# Shaping a nanobody against a WSC-domain protein

The target is a WSC-domain-containing protein from the fungus Lentinus tigrinus, and the sequence shown may be a single domain of it.

Target: MRFTPLTLIALALPVYVYSFDPPTLPFGWTTWYACVVDNPSRVIVDDVITQSSNNTPAACIEHCDAQLYLWAGVEYSNECHCGIGLQPLGPPPQAPVSECDLPCSGDPNLACGGSWRIQIYLCTGLPRCGA

Starting nanobody: QVQLQESGGGLVQAGGSLRLSCAVSGISVSELIVYWYRQAPGKQRELVAIILPMGYTQYADSAKGRFTISRDNTKNTVYLQMDNLKPEDTAVYYCNAEKAEKEYWGQGTQVTVSS

Folding the sequences together gives this model.
Amino acid sequence: MRFTPLTLIALALPVYVYSFDPPTLPFGWTTWYACVVDNPSRVIVDDVITQSSNNTPAACIEHCDAQLYLWAGVEYSNECHCGIGLQPLGPPPQAPVSECDLPCSGDPNLACGGSWRIQIYLCTGLPRCGA
Amino acid sequence: QVQLQESGGGLVQAGGSLRLSCAVSGISVSELIVYWYRQAPGKQRELVAIILPMGYTQYADSAKGRFTISRDNTKNTVYLQMDNLKPEDTAVYYCNAEKAEKEYWGQGTQVTVSS
């Protein structure tokens, strides 16, 4: 009598790797920090926070630029942050890009930061951004 | 190769003025955030002033009203004008620059303010 070994065929489930599209940014704006550790005092000075169900990096930048802010950031999927500077003065504490992994409320193919993780954009265009 | 070179340091009497220069090569200075830092003997390095790519400036409280950061794009150079100098301003002054994920440092220039 031959014993037939029971062959377990493991079905490999597809592993979805999260992959966000690069955003298209408004003219004169640049990704300055890919992912920054935020805190209750806020990295953006005098931080103006708007929650939107249509949040994307481009929409947030347009919102901040229309109000003449130089810094914009997207956080926690639906938060748009605007301000005139960063605090403390100097480069903020950076985080791995993998920690900015929440999809934008306005476009699930784009990343909009994470829990206490903000993507930071800077106006670098001359003579002025938004023009 | 990106290089930053400071100059303009020296010995000055209290109440005097100096202008520091940070000459940039290998990249346009208008693409950078440029910082001035200083470090006195036995103290932590401290930020003094910032100039953004579009020309907006920020200052530490210790520098407000006495120091002015500026930029000349045709000379690819950032300046720190220091007026009404005090002995407490004695330090090595460094320029530092960044473009997104890259950072560059100068070697520093000594400023000594005598009473």

Numbering runs sequentially along each chain rather than following an antibody scheme. All structures and binding outcomes here are computed, and none is measured.

The site combines strand residues of the target, including W32, Y33, L70, W71 and L122, with loop residues such as L89, G90, P91 and T124. Much of it is aromatic or aliphatic. Each variant is made from, and compared with, the best design so far, called the template.

## Variant 1

With M to L at position 54 and K to S at position 102, is this variant affinity-enhancing, affinity-reducing or neutral?

Prediction: Affinity-enhancing. In CDR2, M54 rests on the target's L70, whereas L54 lies against its C123 and T124. The shorter, branched side chain may fit this patch more snugly. Position 102 in CDR3 makes no lasting contact either way, but the two changes are not tested separately. Both enter the template.

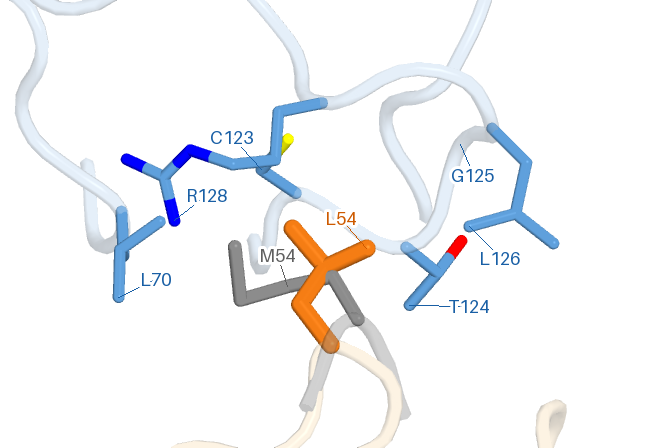
M to L at position 54 near target L70, C123 and T124, with the old side chain gray, the new one orange and target residues blue. Throughout, dashed lines are the polar contacts of just the one model drawn; only those that persist from model to model count as bonds in the text.

## Variant 2

Is binding impaired by P to T at position 53, L to I at position 54 and Y to N at position 56?

Prediction: Yes, severely. In the template, these CDR2 residues cover the target's L122 and T124, C123 and T124, and L70, respectively. The variant has no reliable pose, so its contacts are unknown. Losing a rigid proline and a broad aromatic ring could both loosen the loop's fit.

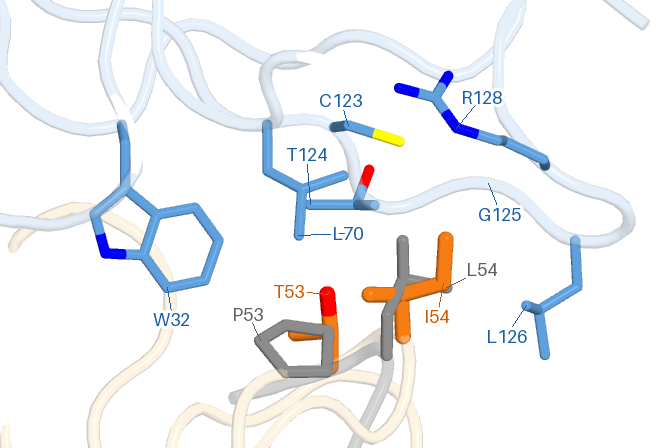
L to I at position 54 and P to T at position 53, near target L70, C123 and T124.

## Variant 3

Is binding diminished with Y to M at position 35, L to F at position 54 and E to D at position 98?

Prediction: Yes, greatly, and the model cannot place the binder with confidence. The template's Y35 in CDR1 lies on the target's G90 and P91, while E98 in CDR3 hydrogen-bonds to its W32 and Y33. Methionine lacks a flat face, aspartate has less reach, and phenylalanine adds bulk beside target C123. Any of these could be responsible.

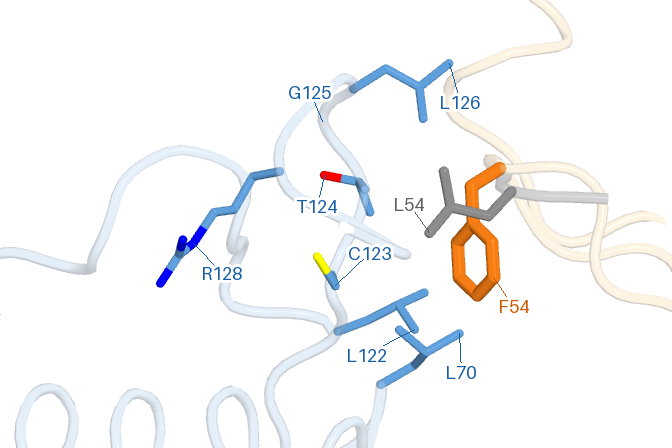
L to F at position 54, near target C123, T124 and L126.

## Variant 4

Do P to L at position 53 and Y to K at position 59 improve on the template?

Prediction: No, they are a large step backward, with no dependable pose. The template's Y59 in CDR2 only grazes target L89, so suspicion falls on losing P53 from target L122 and T124. Leucine is still nonpolar, but cannot restrain the backbone as proline does.

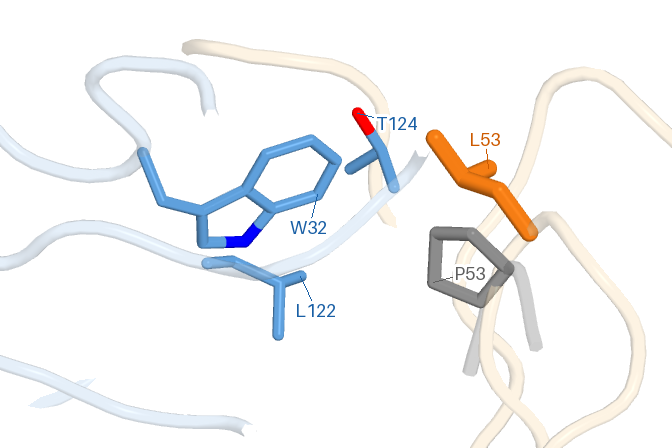
P to L at position 53, near target W32, L122 and T124.

## Variant 5

Does the nanobody bind better with Y to A at position 35 and A to M at position 100?

Prediction: No, much worse, and its placement becomes uncertain. Alanine removes the ring that covers target G90 and P91. In CDR3, A100 just brushes target T31 and W32, and there may be no room for methionine so near that strand.

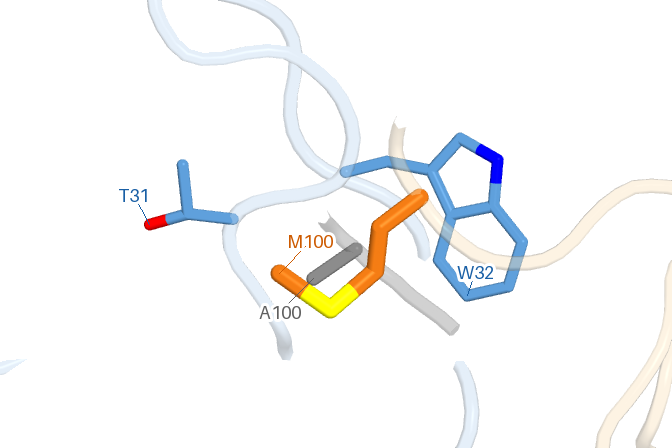
A to M at position 100, near target T31 and W32.

## Variant 6

For binding, would I regret ordering I to M at position 33 with L to Y at position 54?

Prediction: Probably; binding is far weaker, with no trustworthy pose. I33 in CDR1 nestles against the target's W32, W71 and L122, a hydrophobic cluster that a flexible methionine may fill less well. Tyrosine could also be too large for the spot L54 occupies beside target C123.

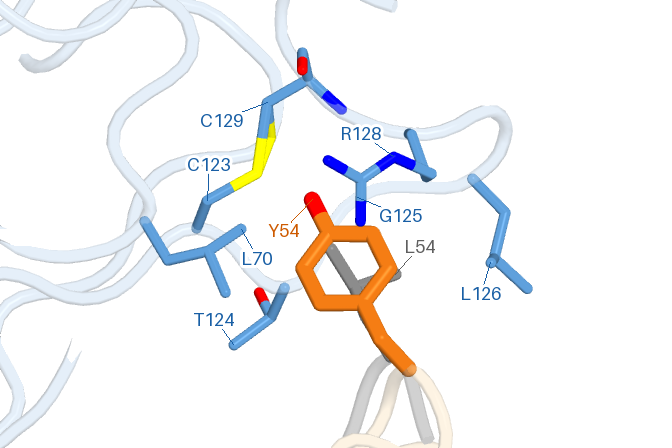
L to Y at position 54, overlaid on the template's pose near target C123, T124 and L126.

## Variant 7

How would you classify the variant with Y to G at position 35 and P to K at position 53: enhancing, reducing or neutral?

Prediction: Strongly affinity-reducing, with no settled binding geometry. Glycine leaves nothing to cover target G90 and P91, and lysine brings a charge to the spot where proline meets target L122. Both changes also give the backbone more freedom, which may add to the cost.

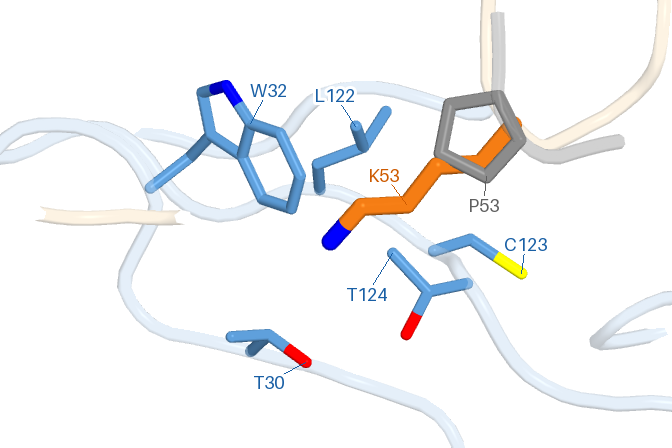
P to K at position 53, overlaid on the template's pose near target W32, L122 and T124.

## Variant 8

Do S to R at position 30, K to Y at position 99 and E to Q at position 103 impair binding?

Prediction: Not at all; it is enhanced. In CDR3, K99 barely reaches target W32, whereas Y99 packs against it, and Q103 gains a light touch on target P91. Position 30 in CDR1 has no steady contact before or after.

Elsewhere, binder A100 settles onto target W32, E101 forms a backbone-to-backbone hydrogen bond with that residue, and L54 reaches target L126, although L52 loses target W71. The new aromatic contact plausibly draws CDR3 against the strand, but it is not tested alone. All three changes are kept.

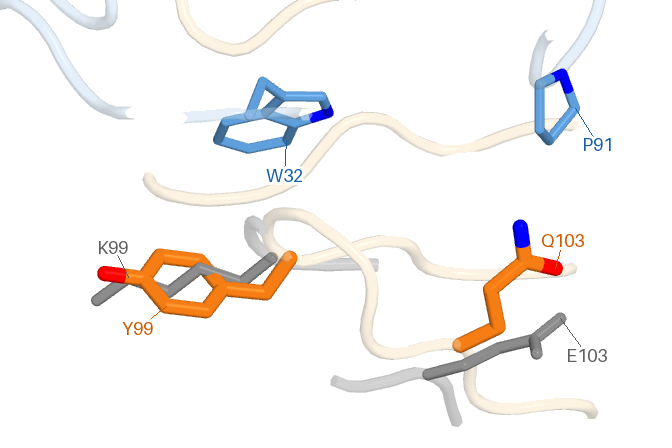
K to Y at position 99 and E to Q at position 103, with target W32 and P91.

## Variant 9

Is binding diminished in the variant with I to L at position 50, P to I at position 53 and Y to T at position 56?

Prediction: Yes, sharply, and no convincing pose emerges. These CDR2 positions normally meet target L89, L122 with T124, and L70, respectively. Positions 50 and 53 stay nonpolar while 56 loses its ring, suggesting that the loop needs particular shapes as well as hydrophobicity.

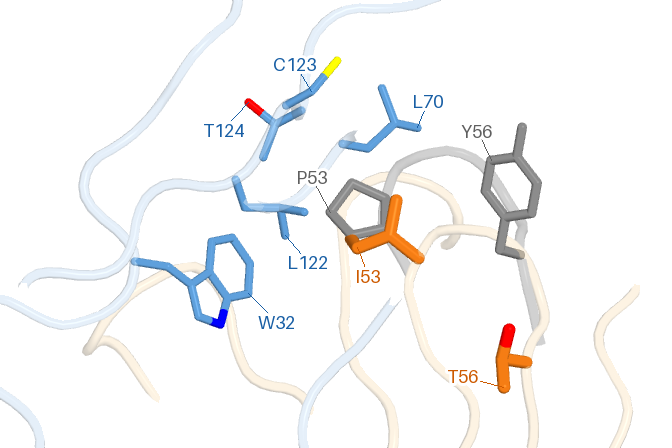
P to I at position 53 and Y to T at position 56, near target L70, L122 and T124.

## Variant 10

Is the variant with Q to E at position 58, A to S at position 100 and S to T at position 102 an improvement over the template?

Prediction: Yes, an improvement. Where A100 simply packs on target W32, S100 hydrogen-bonds to the backbone of target T31 and W32. A small hydroxyl group suits an exposed strand backbone and may explain the gain, though the changes come together. E58 in CDR2 keeps glutamine's contact with target L89, and position 102 still has no stable partner. All three join the template.

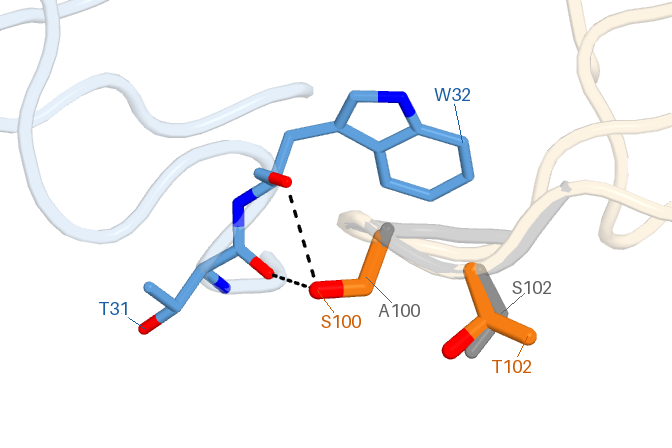
A to S at position 100 and S to T at position 102, with target T31 and W32.

## Variant 11

Is binding better with I to R at position 33, Y to L at position 35 and E to I at position 58?

Prediction: No, far worse, leaving the pose unresolved. Arginine would put a charge into the target's W32, W71 and L122 cluster, a likely penalty. Leucine gives up the ring over target G90 and P91, and the effect of isoleucine beside target L89 cannot be separated out.

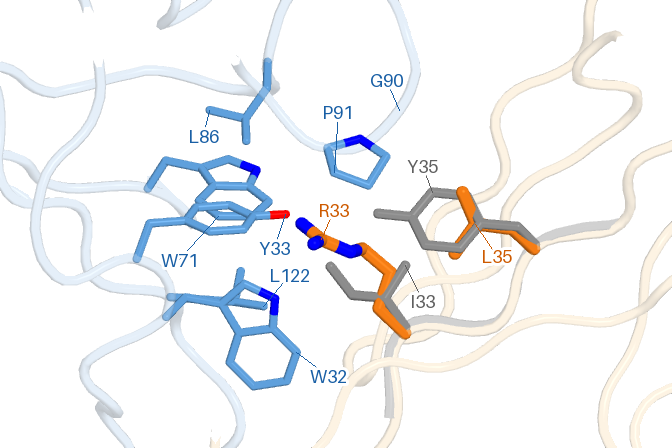
I to R at position 33 and Y to L at position 35, overlaid on the template's pose near target W32, W71, G90 and P91.

## Variant 12

Are I to W at position 33 and S to L at position 100 changes I would regret ordering?

Prediction: Probably; binding drops steeply, and the model finds no firm placement. Tryptophan may overfill the space among target W32, W71 and L122. Leucine adds bulk beside target T31 and W32 and cannot make serine's side-chain hydrogen bonds.

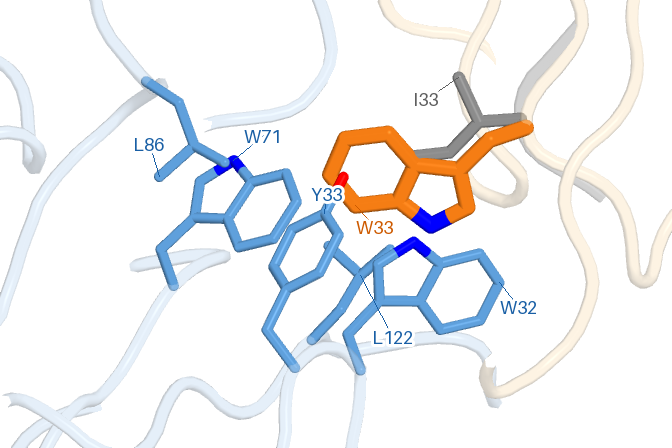
I to W at position 33, overlaid on the template's pose near target W32, W71 and L122.

## Variant 13

Taken together, are P to R at position 53, E to Q at position 58 and E to D at position 101 enhancing, reducing or neutral?

Prediction: Heavily affinity-reducing, without a credible pose. Glutamine at 58 serves in earlier templates, making the other changes likelier causes. Arginine replaces the compact proline on target L122 and T124. Binder E101 lies along target Y33, A34 and Q94 and hydrogen-bonds to the A34 backbone, which the shorter aspartate may not reach.

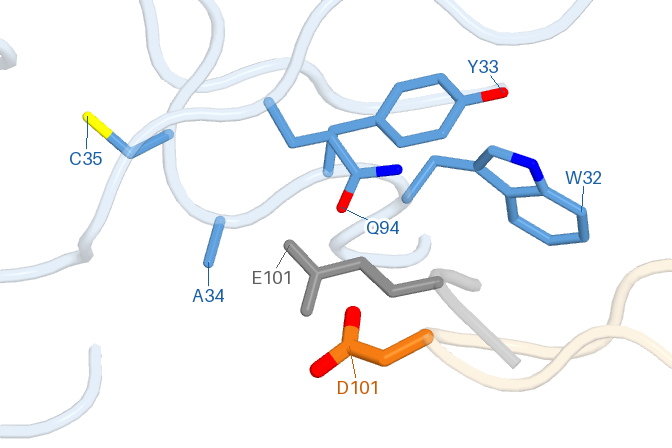
E to D at position 101, overlaid on the template's pose near target Y33, A34 and Q94.

## Variant 14

Is binding impaired by Y to F at position 35, L to R at position 54 and Y to L at position 59?

Prediction: Yes, badly, and the pose is again uncertain. Arginine is long and charged for the place L54 holds against target C123 and L126. Phenylalanine keeps the ring over target G90 and P91, but the lost hydroxyl could matter. Y59 only skims target L89, so contacts say little about its role.

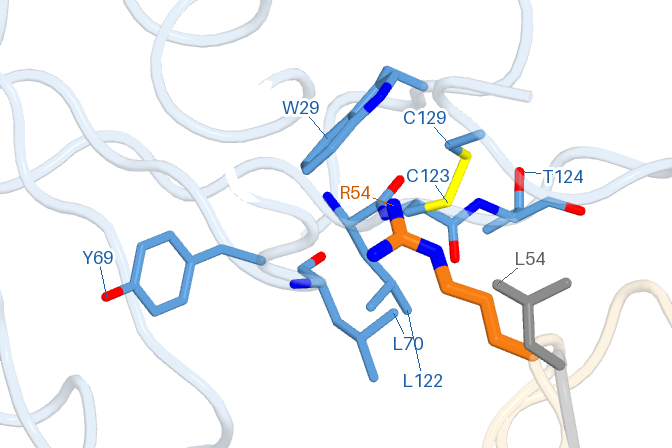
L to R at position 54, overlaid on the template's pose near target L70, C123 and T124.

## Variant 15

Do R to G at position 30, L to M at position 54 and S to A at position 100 diminish binding?

Prediction: No, it is about the same. The template's R30 now packs on target L126, while G30 only brushes target T124. M54 keeps target C123 and trades L126 for R128. A100 packs on target W32 in place of serine's hydrogen bonds. Those bonds and the R30 contact thus seem dispensable, unless the changes offset one another. The template stays.

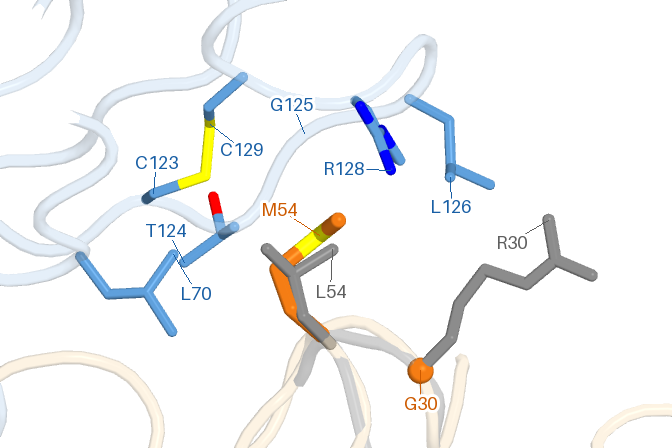
L to M at position 54 and R to G at position 30, near target C123, T124, L126 and R128.

## What the target wants

The best design is variant 10, which has a confidently modelled interface and is predicted to bind far better than the start.

Final nanobody: QVQLQESGGGLVQAGGSLRLSCAVSGISVRELIVYWYRQAPGKQRELVAIILPLGYTEYADSAKGRFTISRDNTKNTVYLQMDNLKPEDTAVYYCNAEYSETQYWGQGTQVTVSS

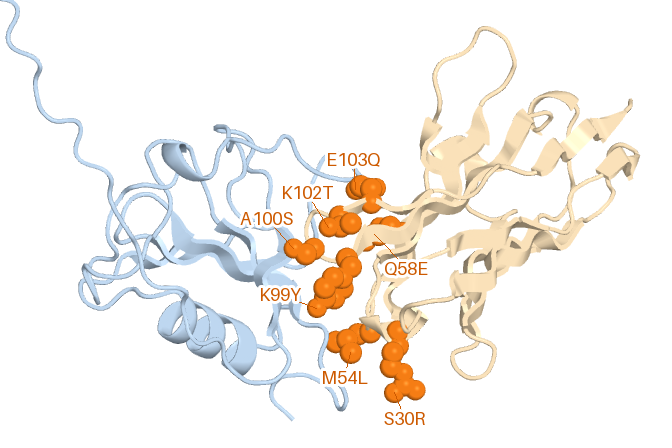
The final complex, with the target pale blue, the binder pale orange and side chains that differ from the start as orange spheres.

The predictions favor preserving the binder's nonpolar core: a medium-sized, branched I33 against target W32, W71 and L122, the Y35 ring over target G90 and P91, and a rigid P53 on target L122 and T124. Around it, binder L47, I50 and E58 cover target L89, L52 meets target W71, and Y56 covers target L70. Position 54 accepts leucine or methionine.

Along the target's T31 to A34 stretch, they favor glutamates at 98 and 101 for hydrogen bonding, an aromatic residue at 99, and a small serine or alanine at 100.

They argue against replacing I33, Y35 or P53, putting aromatics or arginine at 54, adding bulk at 100, or shortening either CDR3 glutamate. Because every variant carries several changes, each of these preferences is an inference from combinations.